# Mutating a helical minibinder against a hemerythrin-like protein

The target was a hemerythrin-like domain-containing protein from the saccharomyceta fungi, and the starting design was a 63-residue minibinder with three helices. It had no well-defined position on the target, so none of its contacts could be trusted. All structures and effects described here were predicted by a model and, though plausible, remain untested by experiment.

Target sequence: MSDQCDTKNSNDTAPSQGAEVDCDKPEKELPKLTPAEFRVYNRLAEHMDYFHNHFRHSWNELYTACSDNKRPSGVSIRQFLNMGSQFLSQLNVHHSIEEQSIFPVLAKKMPEFKKEVHLLKQHKEIHKGMDRLEAYLMDCRSGEKELRLDEMKKVMDSFGKVLWDHLDDEVKTLRAENMRKYWTQEEMRRLPI

Starting binder sequence: MKYPIFFLEPEFFEFLDNLSGEDPEEIVEELMRLYKSFMGNKKDHKKRVKKVFKIALKVLKKQ

Modelled complex:
Amino acid sequence: MSDQCDTKNSNDTAPSQGAEVDCDKPEKELPKLTPAEFRVYNRLAEHMDYFHNHFRHSWNELYTACSDNKRPSGVSIRQFLNMGSQFLSQLNVHHSIEEQSIFPVLAKKMPEFKKEVHLLKQHKEIHKGMDRLEAYLMDCRSGEKELRLDEMKKVMDSFGKVLWDHLDDEVKTLRAENMRKYWTQEEMRRLPI
Amino acid sequence: MKYPIFFLEPEFFEFLDNLSGEDPEEIVEELMRLYKSFMGNKKDHKKRVKKVFKIALKVLKKQ
Repeated sequence: MSDQCDTKNSNDTAPSQGAEVDCDKPEKELPKLTPAEFRVYNRLAEHMDYFHNHFRHSWNELYTACSDNKRPSGVSIRQFLNMGSQFLSQLNVHHSIEEQSIFPVLAKKMPEFKKEVHLLKQHKEIHKGMDRLEAYLMDCRSGEKELRLDEMKKVMDSFGKVLWDHLDDEVKTLRAENMRKYWTQEEMRRLPI
Repeated sequence: MKYPIFFLEPEFFEFLDNLSGEDPEEIVEELMRLYKSFMGNKKDHKKRVKKVFKIALKVLKKQ
């Protein structure tokens, strides 16, 4: 029954839409992108996914140790705590650059990047979890707590799902199929991001 | 014109990981010098890259 506004028409409805865009425009069955056009429209998704894979790797190093209840071979407690702090500081920088430098540019035409929508609600929830993890790591570093990997795992589990969903949802929102709804090829090339 | 990929270089992450409590403007100038050594003196990117560095430093200094 749905007509022309399912530019994301697949067997599976996109799991996250980020915004309530109801599109019924001349582009309802948009022409297939050439490979060159696809690269222009998909460039932000590819860059963002590259950054996100760094954070997936960093998360997995910490989480595997916690799940196995065993620090990596040759990694002292202090080194392991530093790994956690580095993950948090790098993710903080990444999200701050997004919120202050990237999302405002995209929000000029894309509702998905405005405040109080899906992606920024995810950021808010992720940062609450990051604060809890930072507090735990600081307590371990100061000696207030002994490092317990099962306890650290519980803190990571408190925000791991929203983090991983966000890493995917943001890239899906930046994919060529969605970006072409809002930007021309020339605009894509000129975006200051 | 392509977005600078300096932010993906291991040297950038290592610099961020090893930042100390130095003067923020001095750190930004050091980052700009490092950026120039990788990317050359591309005028059209300098202002944006400097803004990104200032955002990063503000986050890291909040502890």

Mutations always refer to the binder. Each design was made from, and compared with, the current lead, which was initially the starting design.

1. Pro10→Lys put a flexible, charged side chain in helix 1, where the proline had no reliable partner. Predicted affinity decreased. The binder still lacked a settled position, so no contact could explain the loss.

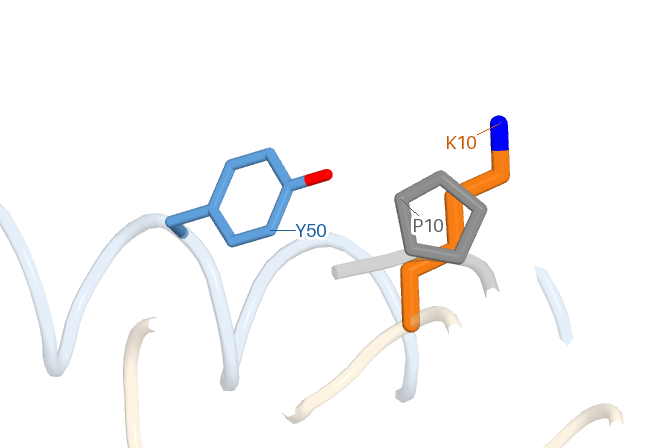
Pro10→Lys near target Tyr50, with the old binder overlaid on the new pose, the old side chain gray, the new one orange and target residues blue. These views use one predicted model apiece and draw its polar contacts as dashes; some don't hold up in repeat predictions, and the text doesn't count them.

2. Leu8→Ile moved the branch point of a helix 1 side chain with no established contacts. The mutation was predicted to be harmless but no help. Placement stayed uncertain, and leucine was kept.

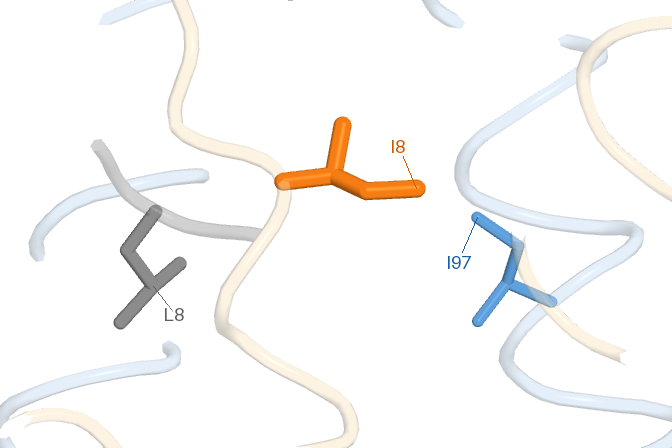
Leu8→Ile near target Ile97, with the old binder overlaid on the new pose.

3. Tyr3→Ile exchanged an aromatic residue for an aliphatic one in the N-terminal loop, where no contact could be assigned. Predicted affinity was essentially unchanged, and the binder remained unplaced.

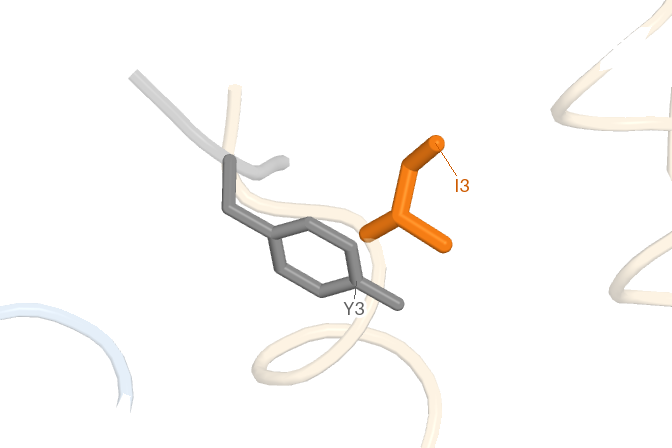
Tyr3→Ile, with the old binder overlaid on the new pose and no target residue nearby.

4. Ile55→Met replaced a branched helix 3 residue, also without a known partner, with a more flexible one. This was predicted to be harmful. With no dependable pose before or after, the cause was unclear.

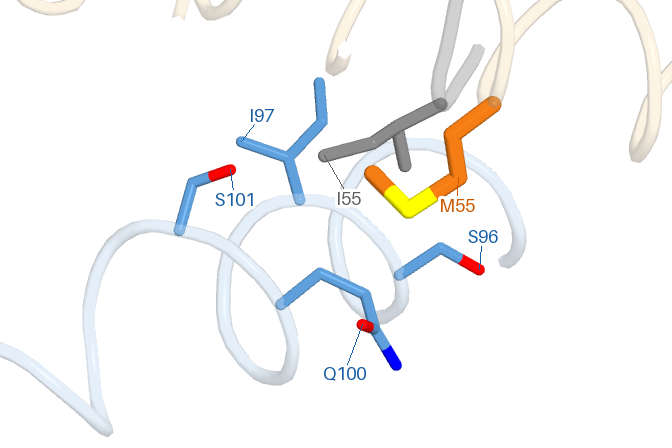
Ile55→Met near target Ser96, Ile97, Gln100 and Ser101.

5. Leu8→Phe placed an aromatic ring at the helix 1 position varied earlier. Predicted affinity hardly moved. Like isoleucine, phenylalanine left the binder without a definite site, suggesting that a different hydrophobic shape here was not enough.

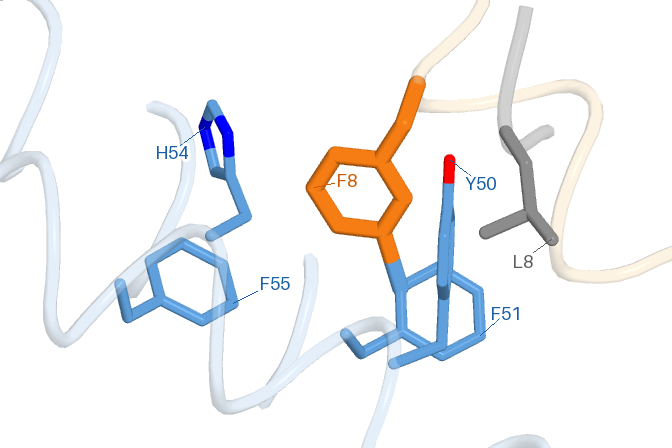
Leu8→Phe near target Tyr50, Phe51, His54 and Phe55.

6. Val59→Ile slightly enlarged a helix 3 residue whose contacts were undefined. Predicted affinity fell, for reasons the still uncertain pose could not reveal. The starting design remained the current lead.

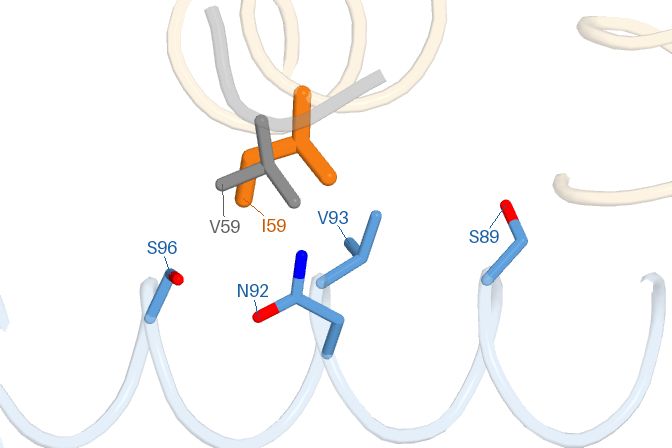
Val59→Ile near target Ser89, Asn92, Val93 and Ser96.

7. Met1→Gln, at the N-terminus, was combined with Pro10→Leu and Asp17→Glu in helix 1. None of the old residues had dependable contacts. Predicted affinity increased greatly, and this design became the current lead.

The binder now had a defined position. Gln1 hydrogen-bonded to the backbone of target Arg190, Leu10 rested against target Tyr50, and Glu17 grazed target His54, Gln86 and Gln90. Leucine offers a hydrophobic surface suited to a tyrosine ring, and both leucine and glutamate favor helices more than the residues they replaced. A steadier helix 1 may therefore have helped, but no single mutation could be credited.

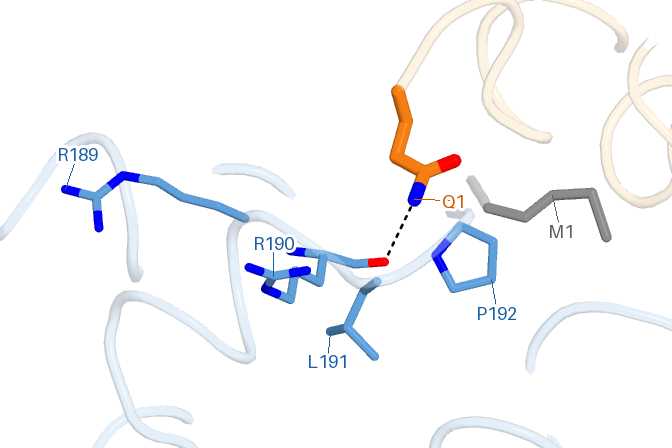
Met1→Gln near target Arg189, Arg190, Leu191 and Pro192, with the old binder overlaid on the new pose.

8. Lys2→Gln removed a positive charge from a loop residue with no lasting hold on the target. The mutation was predicted to be helpful and was carried forward. Gln2 made no persistent contact either, so the interface did not explain the gain.

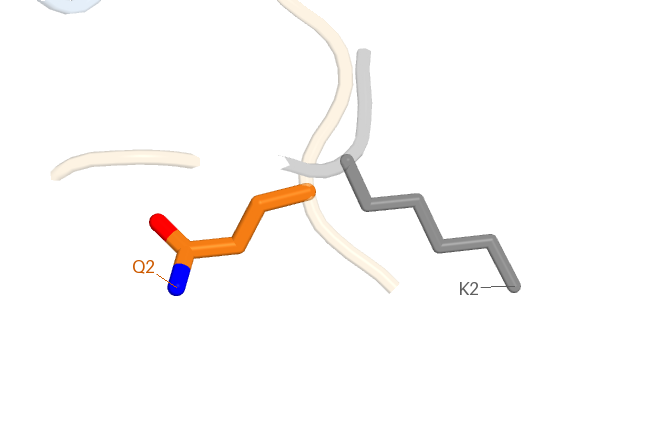
Lys2→Gln, with no target residue nearby.

9. Glu17→Pro altered the helix 1 residue that lightly touched target His54, Gln86 and Gln90. Predicted affinity dropped sharply, and the binder lost its defined position. Proline has no backbone amide hydrogen to donate within a helix, so distortion of helix 1 probably mattered more than the loss of such light contacts.

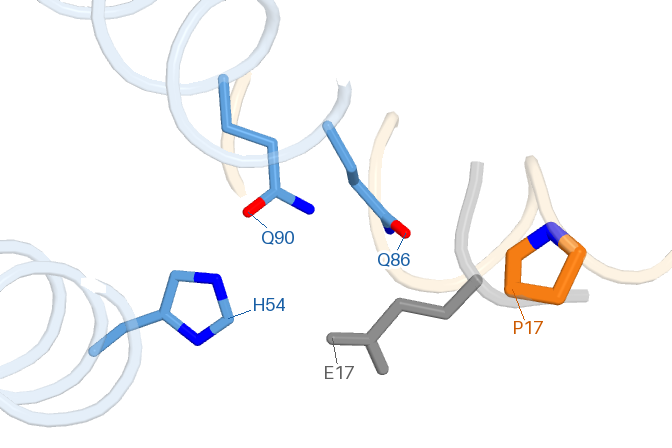
Glu17→Pro near target His54, Gln86 and Gln90, with the variant overlaid on the earlier pose.

10. Lys62→Tyr changed a residue near the end of helix 3 that just reached target Glu134. It was predicted to be very harmful. Tyrosine brushed the same glutamate. A lost charge attraction was conceivable, but so marginal a contact was a poor explanation for so large an effect.

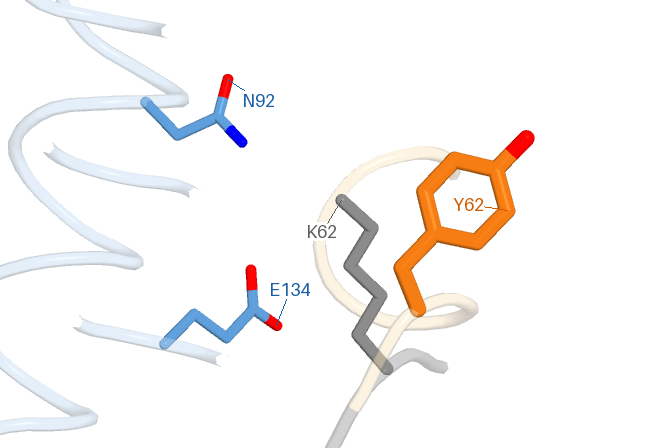
Lys62→Tyr near target Asn92 and Glu134.

11. Phe12→Ile shrank a helix 1 side chain that lay against target Val93. Predicted affinity increased, making this design the current lead.

Ile12 only skimmed Val93, but contacts changed elsewhere. Binder Ile5 now packed against target Pro192 and Ile193, and binder Glu17 hydrogen-bonded to target His54. In helix 3, Lys51, Ile55 and Val59 lost their packing against target Gln100, Val93 and Ser89, respectively. The smaller side chain may have let helix 1 seat better, showing how a residue can touch less while the design gains.

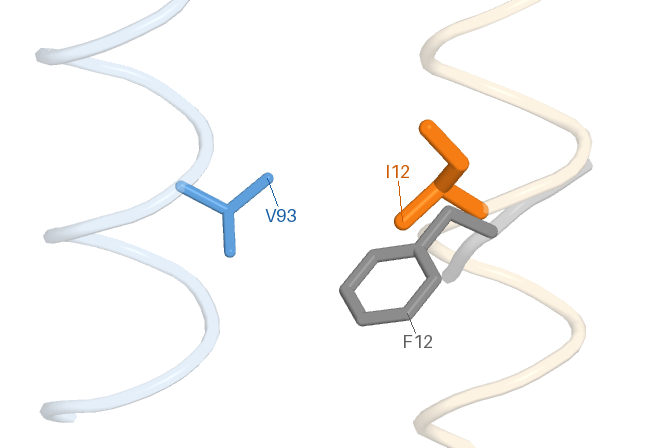
Phe12→Ile beside target Val93.

12. Tyr3→Phe in the N-terminal loop, Glu29→Lys in helix 2 and Lys51→Arg in helix 3 were made together. Of the old residues, only Lys51 engaged the target, hydrogen-bonding to the backbone of Gln100 and packing against Ser101. Predicted affinity stayed about level, and the current lead was retained.

Arg51 only grazed those two residues, while Phe3 and Lys29 found no stable partners. Binder Gln1 formed its hydrogen bond to the backbone of target Arg190, which the current lead lacked, and binder Leu10 reached target Phe51. Gains and losses may have cancelled.

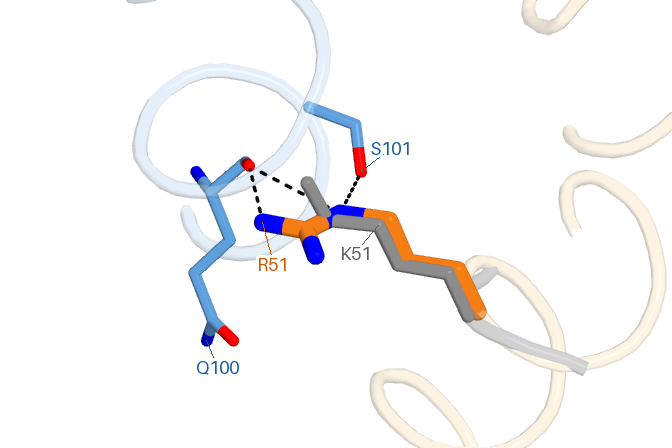
Lys51→Arg beside target Gln100 and Ser101.

13. Tyr3→Phe alone removed a hydroxyl group from a residue with no sustained target contact. It was predicted to be neutral and was not kept. Phe3 also stayed off the interface. The bond from binder Gln1 to target Arg190 reappeared, which suggested that it was worth little by itself.

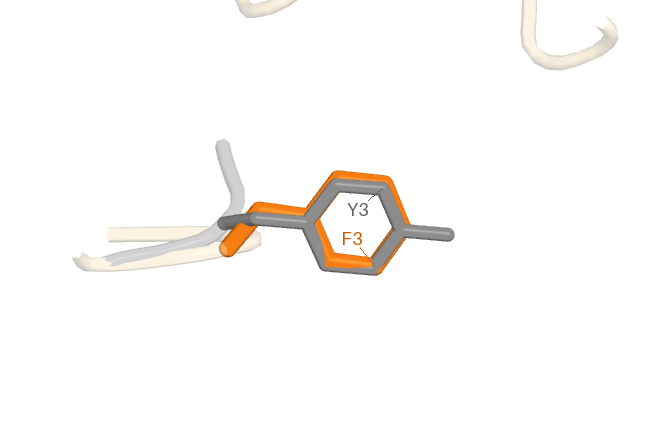
Tyr3→Phe, with no target residue nearby.

14. Glu9→Ser, Glu22→Gln and Gln63→Glu changed three interface residues. Glu9, in helix 1, had packed against target Phe51, His94 and Ile97 and hydrogen-bonded to His94. Glu22, in a loop, had formed a salt bridge with target Arg78 and a hydrogen bond with Asn82. The terminal Gln63 had both packed against and hydrogen-bonded to target Ser89. Predicted affinity decreased steeply.

Ser9 and Gln22 held no steady contacts, and Glu63 kept only the hydrogen bond. The binder shifted, gaining some contacts but losing those of Ile5 with target Pro192 and of Leu10 with target Tyr50. Serine was probably too short to replace Glu9, and neutral glutamine cannot form a salt bridge, but the separate costs were unknown.

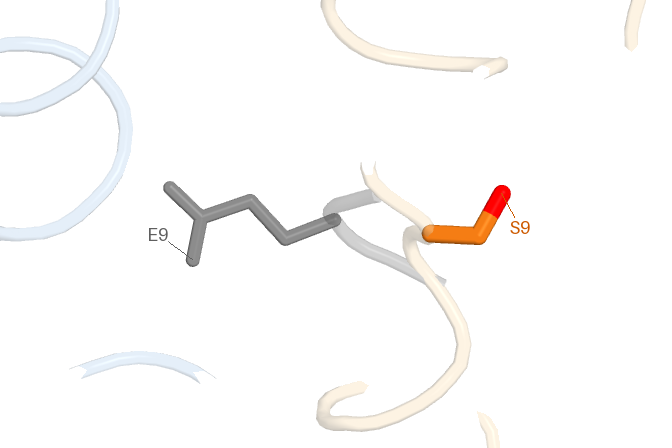
Glu9→Ser, with the old binder overlaid on the new pose and no target residue nearby.

15. Leu16→Phe in helix 1 and Leu19→Ile in the following loop were combined with Lys51→Arg. Leu16 had packed against target Gln90 and hydrogen-bonded through its backbone to Gln86. Leu19 had no regular partner, and Lys51 held target Gln100 and Ser101. The set was predicted to be harmless, with no clear benefit, and was not adopted.

Phe16 kept the leucine's contacts and also reached target Ser89 and Val93, while Ile19 remained unengaged. Arg51 lay against target Gln100 without the hydrogen bond. Other contacts appeared, including binder Ile55 with target Val93, but binder Arg48 left target Pro192. The added packing may simply have offset the losses.

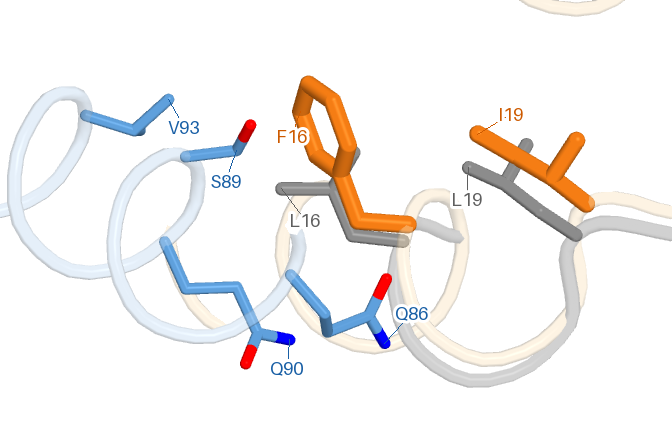
Leu16→Phe and Leu19→Ile, shown with target Gln86, Ser89, Gln90 and Val93.

16. Lys62→Arg preserved the charge of a helix 3 residue that had no steady target contact in the current lead. A large decrease in predicted affinity followed. Arg62 found no partner either, yet the binder shifted. Its Ile5, Lys51 and Val59 lost interactions with target Pro192, Gln100 and Asn92, respectively, although its Phe13 reached target Val93. Since arginine and tyrosine both fared badly, charge alone could not explain the preference for lysine, nor could its contacts.

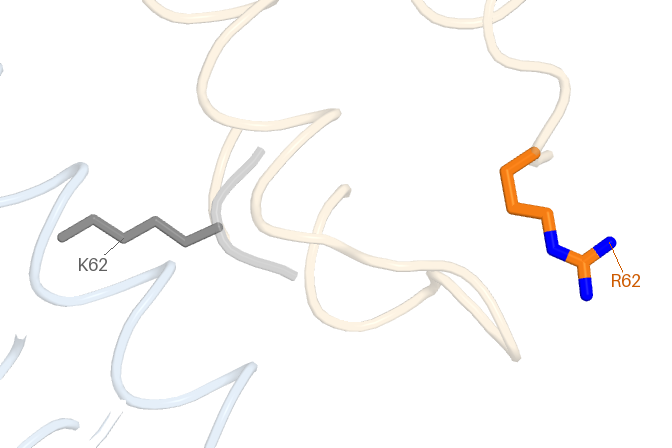
Lys62→Arg, with the old binder overlaid on the new pose and no target residue nearby.

17. Met32→Glu introduced a charge at a helix 2 position that did not engage the target. Predicted affinity showed no real change, probably because Glu32 also lay outside the interface. Methionine was kept.

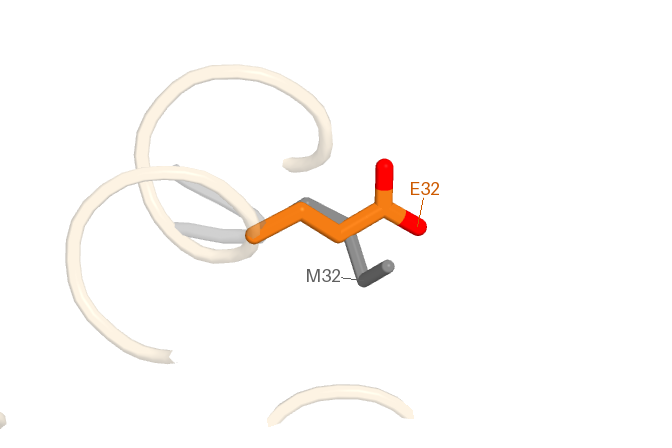
Met32→Glu, with no target residue nearby.

Design 11 was the best overall, carrying Met1→Gln, Lys2→Gln, Pro10→Leu, Phe12→Ile and Asp17→Glu. Its modelled interface was well defined, and its predicted affinity was far above that of the starting design.

Final binder sequence: QQYPIFFLELEIFEFLENLSGEDPEEIVEELMRLYKSFMGNKKDHKKRVKKVFKIALKVLKKQ

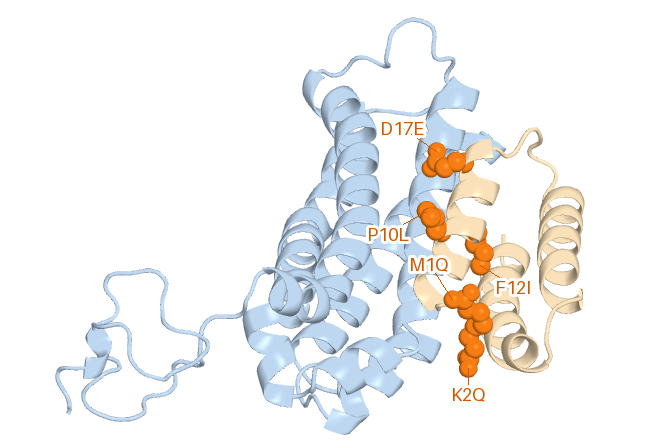
The final complex, with the target pale blue, the binder pale orange and side chains that differ from the start as orange spheres.

The predictions favored a binder whose helix 1 presented hydrophobic side chains to the target. Binder Ile5 met target Ile102, Pro192 and Ile193, with a backbone hydrogen bond to Pro192. Binder Phe6 covered target Leu44, His47, Met48 and Phe51, while binder Phe13 lay against target Phe51, His54, Phe55 and His94. Binder Leu10 and Leu16 rested on target Tyr50 and Gln90, respectively. Glutamates supplied polar anchors: binder Glu9 to target His94, Glu17 to target His54 and Gln90, and Glu22 to target Arg78 and Asn82.

Helix 3 added aliphatic packing, with binder Val52, Ile55, Ala56 and Val59 along the target surface around Val93 and Ile97. On either side, binder Lys51 hydrogen-bonded to the backbone of target Gln100 and binder Gln63 to target Ser89. Several of these positions were never varied, so their roles were inferred from the modelled contacts alone.

The predictions also preferred isoleucine to phenylalanine at binder position 12 and glutamine to lysine at position 2, while the mutations tried at positions 3 and 32 made little difference. They argued against proline at 17, tyrosine or arginine at 62, and the combined replacement of Glu9, Glu22 and Gln63. Lysine at 10, methionine at 55 and isoleucine at 59 were also disfavored, though only in a binder that had no defined pose.